Designing a minibinder against a cyanobacterial peptidase C14

The target was the peptidase C14 caspase catalytic subunit p20 from Cyanobacteriota, possibly a single domain of it.

Target sequence: MNIWQRDGKWLRTLSGHQGTVRDVSFSPDGKIIATASFDHTVKLWRISDGTLIKTINAHSAEVYSVSWSADGQMIASGSADKTVKIWRVSDGQLLKTLSGHNGDVNSVSFSPDGQTIASGSADKTIKIWRISDGLC

Starting binder sequence: MSSSSSEAIYAFSLEPKKGGDKDPKLLVVRALPLRKPSGEEYTPDEIVDLFLKENPQYARYRVRVLAKYRPQ

A model of the two together, with the target as the first chain:
């Protein structure tokens, strides 16, 4: 944590990734930030003090995108390994791997109701995945 | 009510302008005002300018906004 700023103007430096951070996503309550990195991981950080909470060894290639579900219970990640993965926030466990893209997955986003994920890929397609069954 | 409506939390990517072409970018999170005195929200370029004014130690970095969290 960098504390050179005082008097209500705090600043947090989030150190620990071993590659470029390509994307970040705030939890719905604003207390946690998820970071997607070229080091193949997603990291979760507590914003109040900059503490690393968890490292998820998420993909076999660069992670390009990360999105929180609206209820804060899940994170989706998209990667150069051509997959979307869904993670439970509470323990970092993999819930699903969504395969079907033929290129890098550059973006992922949960729907507001948490029932679907949209993913965009270098294969020039957008896929909509229903979370309950993992189908597109 | 949600968090203060006068502040948002911003995540910035900081890349050194010189010397470190392979150095990792810094990731910095900071609370800054959501709105200018006029009432308009800061644009990404404007909030980067404010960030650099208040954090001059990063003057040698190229700064981008990666994300913004507005308190509900």
């Amino acid at each position: 944590m960098n504390i050179w700023q005082r008097d209500g103007k705090w600043l947090r430096t989030l150190s620990g990734h071993q590659g470029t951070v390509r994307d970040v996503s705030f939890s719905p309550d604003g207390k946690i930030i998820a970071t997607a990195s070229f080091d193949h991981t997603v990291k979760l950080w507590r914003i109040s003090d900059g503490t690393l909470i968890k490292t998820i060894n998420a993909h076999s290639a660069e992670v390009y995108s990360v999105s929180w579900s609206a209820d804060g219970q899940m994170i989706a990640s998209g990667s150069a390994d051509k997959t979307v993965k869904i993670w439970r926030v509470s323990d970092g466990q993999l819930l699903k791997t969504l395969s079907g893209h033929n290129g890098d997955v550059n973006s992922v986003s949960f729907s507001p109701d948490g029932q679907t994920i949209a993913s965009g890929s270098a294969d020039k397609t957008i896929k909509i995945w229903r979370i309950s069954d993992g189908l597109c | 009510m949600s968090s203060s409506s006068s502040e948002a939390i911003y995540a910035f990517s900081l890349e050194p302008k010189k010397g470190g072409d392979k150095d990792p970018k810094l990731l910095v999170v900071r609370a800054l005002p959501l709105r200018k005195p006029s009432g308009e929200e800061y644009t990404p370029d404007e909030i980067v300018d404010l960030f650099l004014k208040e954090n001059p130690q990063y003057a040698r970095y190229r700064v981008r906004v990666l994300a913004k969290y507005r308190p509900q």

All structures here were generated by computer, and every effect on binding was predicted from them rather than measured.

1. The first mutant changed Y to H at position 69, in the binder's third strand. The tyrosine lay against target F26, D29 and G30 and hydrogen-bonded to the backbone of P28 and G30. Predicted binding was essentially preserved, so the starting design remained the incumbent, the best so far. Histidine kept contact with target F26 and G30 without the hydrogen bonds, suggesting that those bonds added little.

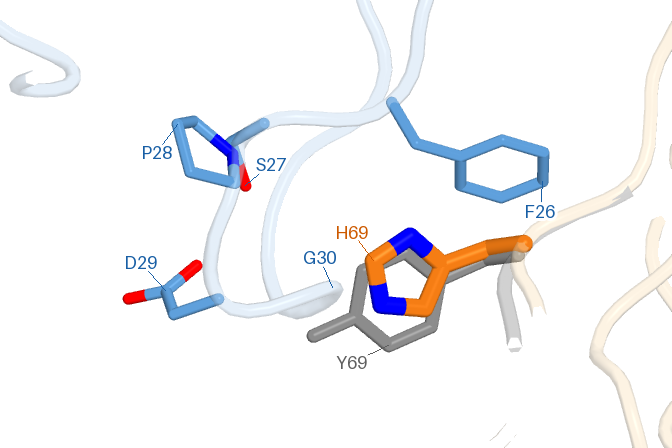
Y to H at binder position 69 beside target F26, P28 and G30, with the old side chain gray, the new one orange and target residues blue. In every panel, a dashed line is a polar contact in that particular model; only those that persist from model to model count as bonds in the text.

2. Next came R to M at position 30, in the second strand, where arginine touched target K9 and L11 and hydrogen-bonded to the W10 backbone. In silico, the change raised affinity, and this mutant became the incumbent. Methionine retained only the contact with target L11. An uncharged, greasy side chain may have suited that leucine better, while removing a positive charge near target K9.

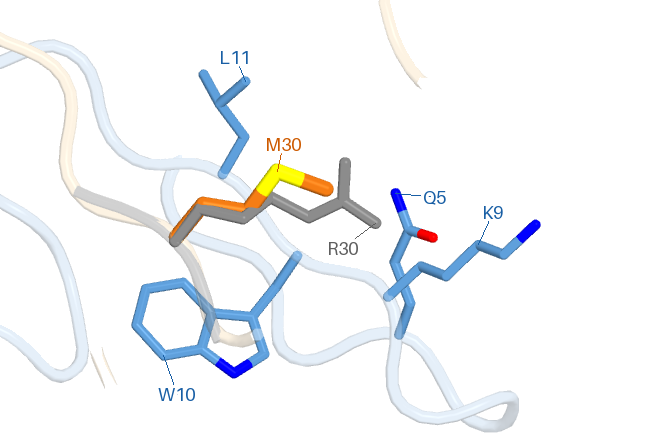
R to M at binder position 30, with target K9, W10 and L11.

3. This mutant changed Y to V at position 69. In the incumbent, the tyrosine rested on target F26 and the P28 to G30 loop, hydrogen-bonding to that loop's backbone. The change seemed to hurt predicted binding badly and was dropped. Valine reached only target F26, and the binder shifted, its L27 trading target V21 for V24. A short, branched side chain perhaps fitted poorly against this loop.

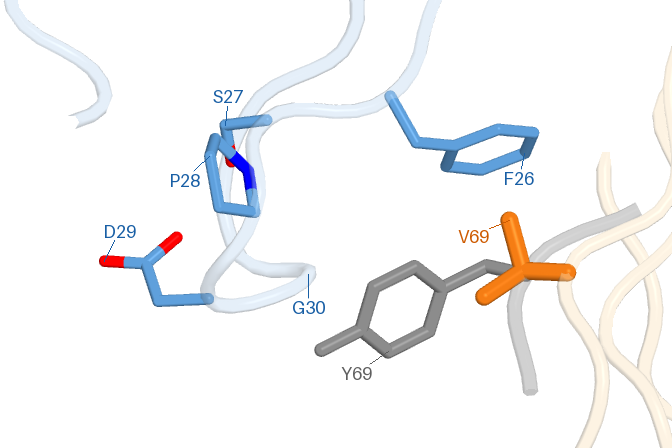
Y to V at binder position 69, with target F26 through G30.

4. Two first-strand changes came together: I to H at position 9 and A to I at position 11. Binder I9 touched target W10 and F26, and binder A11 also met F26. Relative to the incumbent, the pair greatly weakened the predicted association and was discarded. The binder could no longer be placed reliably. A polar histidine among aromatic rings, crowding by the larger isoleucine, or both could have been responsible.

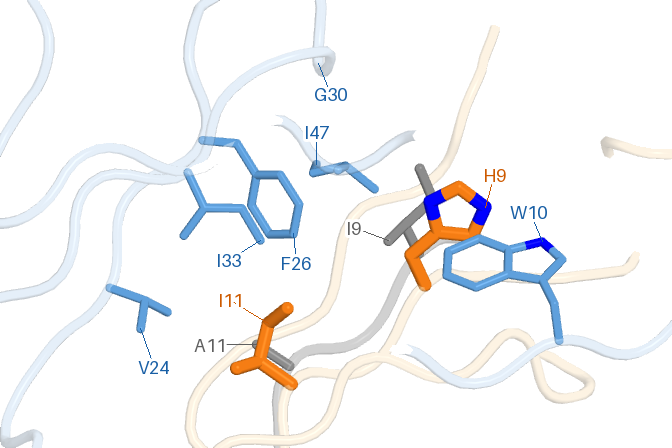
I to H at binder position 9 and A to I at position 11, with target W10, V24 and F26.

5. In the binder's helix, F to L at position 51 replaced a ring that leaned on target L11. When this was modeled, the complex was strongly destabilized, so phenylalanine stayed. Leucine made no lasting contact with the target. Although also hydrophobic, it probably lacked the reach or shape to fill the same space.

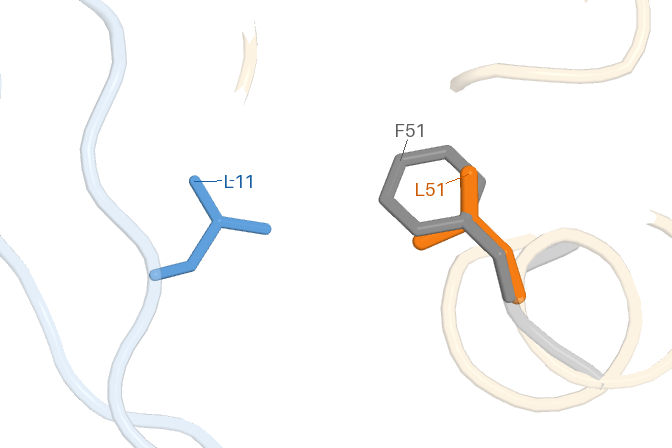
F to L at binder position 51, with target L11.

6. The change D to N at position 23 affected a binder loop residue with no consistent target contact. The mutant's computed binding was about the same, and the incumbent stood. Asparagine did not engage the target either, which likely explains why losing the negative charge mattered so little.

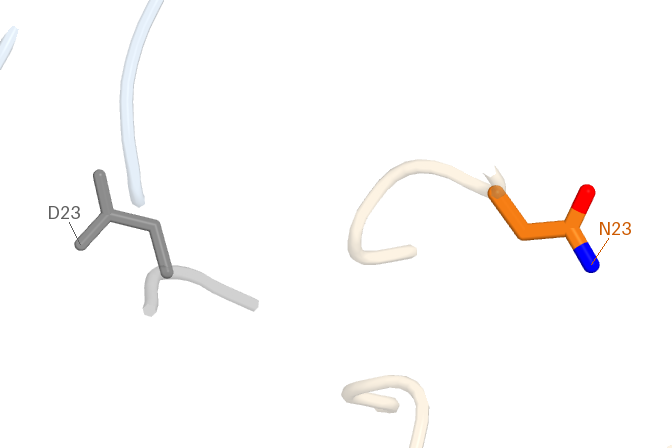
D to N at binder position 23, with the old binder overlaid on the new pose and no target residue near enough to draw.

7. This mutant combined Y to V at position 10, in the first strand, with Y to R at position 69. Binder Y10 only grazed target F26, while Y69 covered F26 and the P28 to G30 loop. In silico, affinity fell sharply, and neither change was kept. Valine made no stable contact, and arginine touched target F26 and G30 and hydrogen-bonded to the P28 backbone. Binder A11 also lost target F26. The first strand may have been unsettled, but this mutant alone could not separate the two changes.

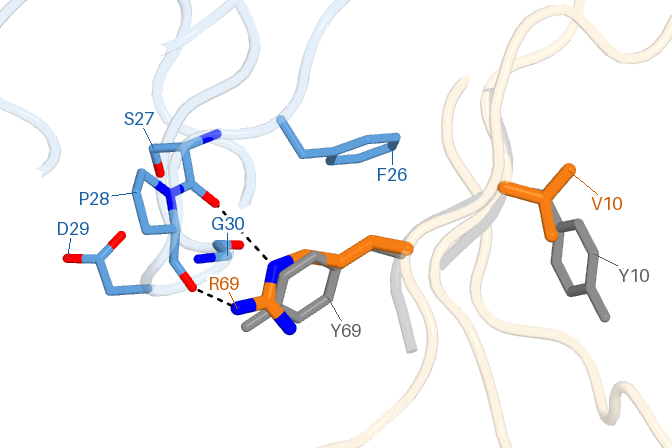
Y to R at binder position 69 and Y to V at position 10, with target F26 through G30.

8. Here F to Y at position 51 accompanied K to M at position 68, in the third strand. The phenylalanine sat against target L11, and the lysine brushed target F26. The pair seemed to hurt considerably in the prediction and was set aside. Tyrosine only skimmed target L11, methionine stayed at the fringe of F26, and binder Y69 lost its packing against target P28. The added hydroxyl may have fitted a nonpolar site poorly, though methionine could have contributed.

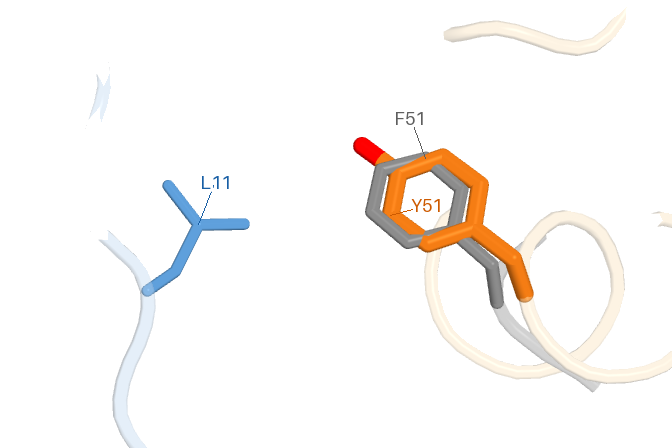
F to Y at binder position 51, with target L11.

9. The next mutant paired F to H at position 51 with A to V at position 67, in the third strand. The old residues contacted target L11 and F26, respectively. Compared with the incumbent, the modeled association was far weaker, and both changes were rejected. No trustworthy arrangement of the complex emerged. Histidine may have been too polar for its site, or valine too bulky for the space alanine had occupied.

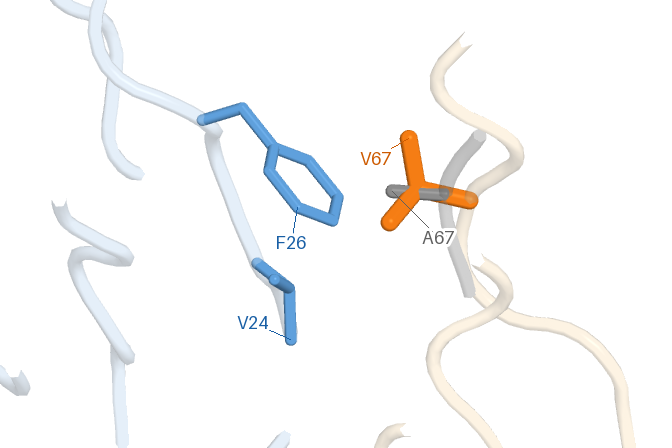
A to V at binder position 67, with target V24 and F26.

10. In the first strand, S to R at position 13 replaced a serine that had no regular partner on the target. When the change was modeled, the complex was stabilized, and the mutant became the incumbent. Arginine lay against target T20 and hydrogen-bonded to the V21 backbone. Its length probably bridged a gap that serine could not, bringing a hydrogen-bond donor to a backbone carbonyl.

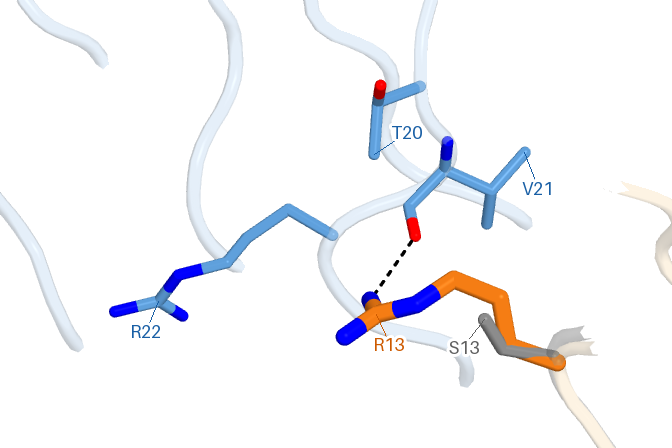
S to R at binder position 13, with target T20, V21 and R22.

11. This mutant carried P to G at loop position 24 and V to L at second-strand position 29. Proline had no persistent contact, whereas valine touched target W10 and L14 and paired backbone to backbone with R12. Predicted binding was enhanced, and both changes entered the incumbent. The glycine backbone hydrogen-bonded to target T20 and to the V21 backbone, while leucine kept valine's contacts and also reached target I33 and I47. Elsewhere, binder E7 gained a salt bridge to target R6, and binder I9 met target I3 and W4. Binder K25 and Y69 lost hydrogen bonds to target T20 and D29, respectively. Glycine offers flexibility and a backbone NH that proline lacks, and leucine may have filled a hydrophobic hollow more completely, but neither change was tested alone.

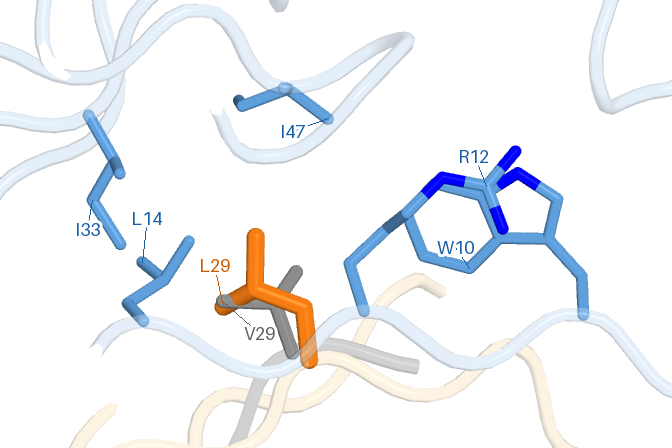
V to L at binder position 29, with target W10, L14, I33 and I47.

12. Also in the second strand, L to F at position 27 replaced a leucine nestled among target L14, V21 and T35, its backbone hydrogen-bonded to that of L14. In silico, the change lowered affinity, so leucine was retained. Phenylalanine kept those contacts and added target V24. However, binder G24 lost its bonds to target T20 and V21, and binder K25 left target H17 while regaining its bond to T20. The larger ring may have nudged the neighboring binder loop, costing more than it gained.

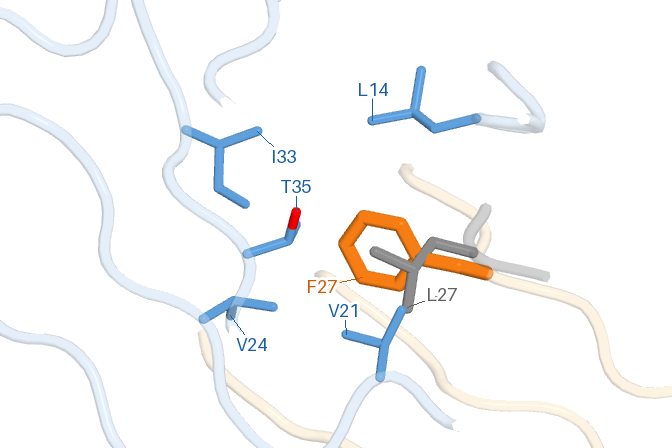
L to F at binder position 27, with target L14, V21, V24 and T35.

13. Next, R to F at position 13 was joined by L to F at position 66, in the third strand. The arginine engaged target T20 and the V21 backbone, and the leucine touched target V24. The pair seemed to hurt predicted binding and was not adopted. Binder F13 met target T20 and V21, and binder F66 spread across target V21 to V24. Binder K25 and Y69 recovered their earlier hydrogen bonds, but the arginine's bond disappeared, as did those of binder G24 and the contact of K25 with target H17. Broader packing apparently did not repay these losses, although either change could have been the main cause.

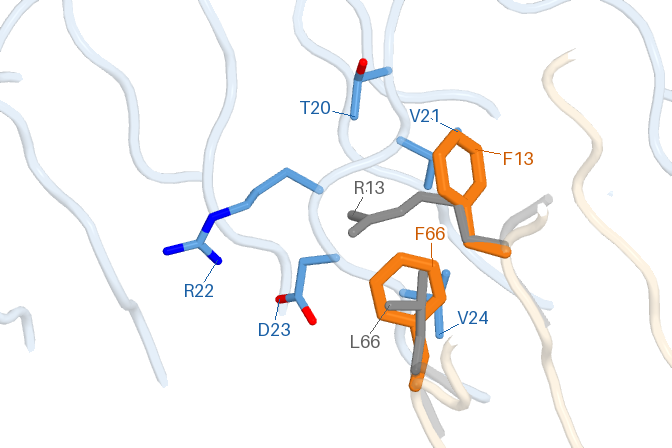
L to F at binder position 66 and R to F at position 13, with target T20 through V24.

14. This mutant changed Y to N at position 69, where tyrosine now touched target F26 and G30 and hydrogen-bonded to the backbone of P28 and G30. Relative to the incumbent, the computed association hardly altered, and tyrosine stayed. Asparagine contacted only target F26. Binder E7 lost its salt bridge, and binder I9 lost target I3 and W4, suggesting that these contacts were dispensable. The contacts at position 69 did not explain why asparagine was tolerated when valine was not.

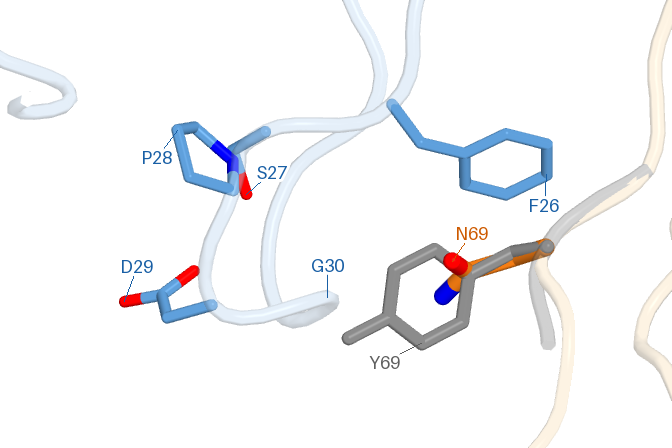
Y to N at binder position 69, with target F26 through G30.

15. Here R to D at position 13 came with L to G at position 29. Arginine had engaged target T20 and V21, and leucine had lain among target W10, L14, I33 and I47. When the pair was modeled, the complex was severely destabilized, and the incumbent was kept. No dependable binding position was found. Aspartate is short and cannot donate arginine's hydrogen bond, while glycine removes the hydrophobic side chain and tends to loosen a strand, so either could have done the damage.

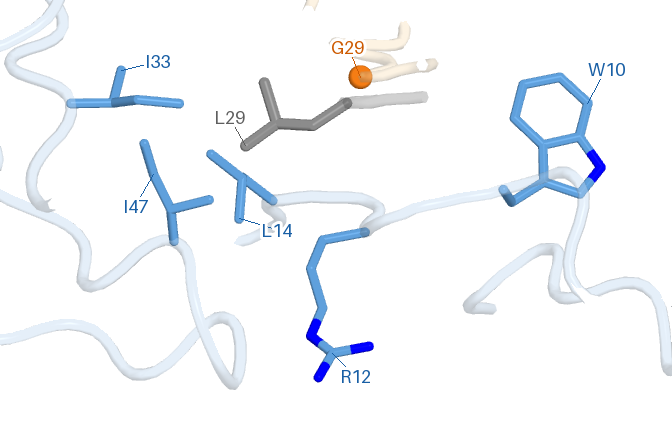
L to G at binder position 29, with target W10, L14, I33 and I47.

16. The change Y to R at position 69 was made alone, replacing the tyrosine that engaged target F26, P28 and G30. The mutant's predicted binding was roughly preserved, leaving the incumbent in place. Arginine touched target F26 and G30 and hydrogen-bonded to the G30 backbone. Binder E7 again lost its salt bridge to target R6, and binder I9 its contacts with target I3 and W4. This tolerance pointed to the loss of binder Y10 as the likelier problem in mutant 7, though the surrounding sequence had changed since then.

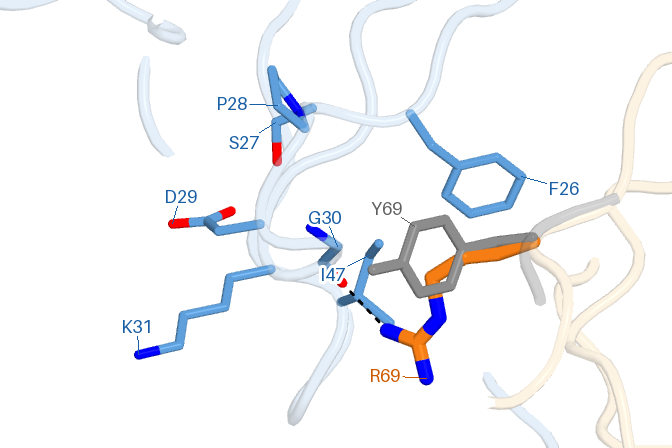
Y to R at binder position 69, with target F26 through K31 and I47.

The best design overall was mutant 11, which carried S to R at position 13, P to G at position 24, V to L at position 29 and R to M at position 30. It was predicted to bind far better than the starting design, and its interface was modeled with confidence.

Final binder sequence: MSSSSSEAIYAFRLEPKKGGDKDGKLLVLMALPLRKPSGEEYTPDEIVDLFLKENPQYARYRVRVLAKYRPQ

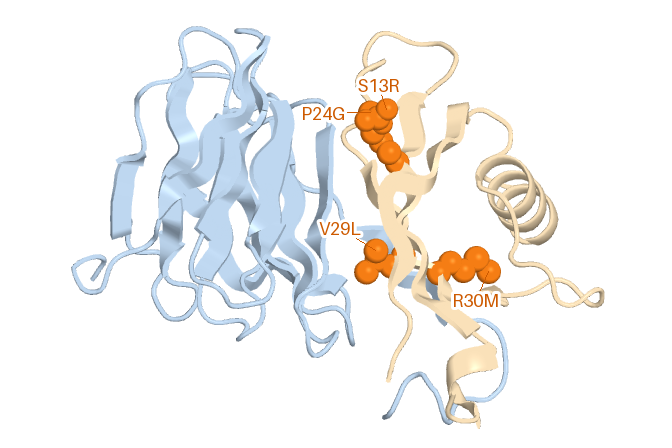
The whole final complex, with the target pale blue, the binder pale orange and side chains that differ from the start as orange spheres.

The predictions favored a binder whose second strand paired with the backbone of target W10, R12 and L14 and carried hydrophobic side chains of suitable size. Leucine did better than phenylalanine at position 27, and methionine did better than arginine at position 30, beside target L11. Leucine at position 29, reaching target I33 and I47, was favored together with glycine at position 24, whose backbone bonded to target T20 and V21. That same target loop suited a long hydrogen-bond donor, arginine, at binder position 13.

The predictions also favored keeping binder F51, which touched target L11 in earlier models, and the binder's I9, Y10, A11 and A67 near target F26, although those four were changed only in pairs. Position 69 accepted tyrosine, histidine, asparagine or arginine, but not valine. The other things to avoid appeared to be polar or undersized residues at the hydrophobic sites, and extra bulk that gained packing at the expense of the hydrogen bonds to target T20 and V21.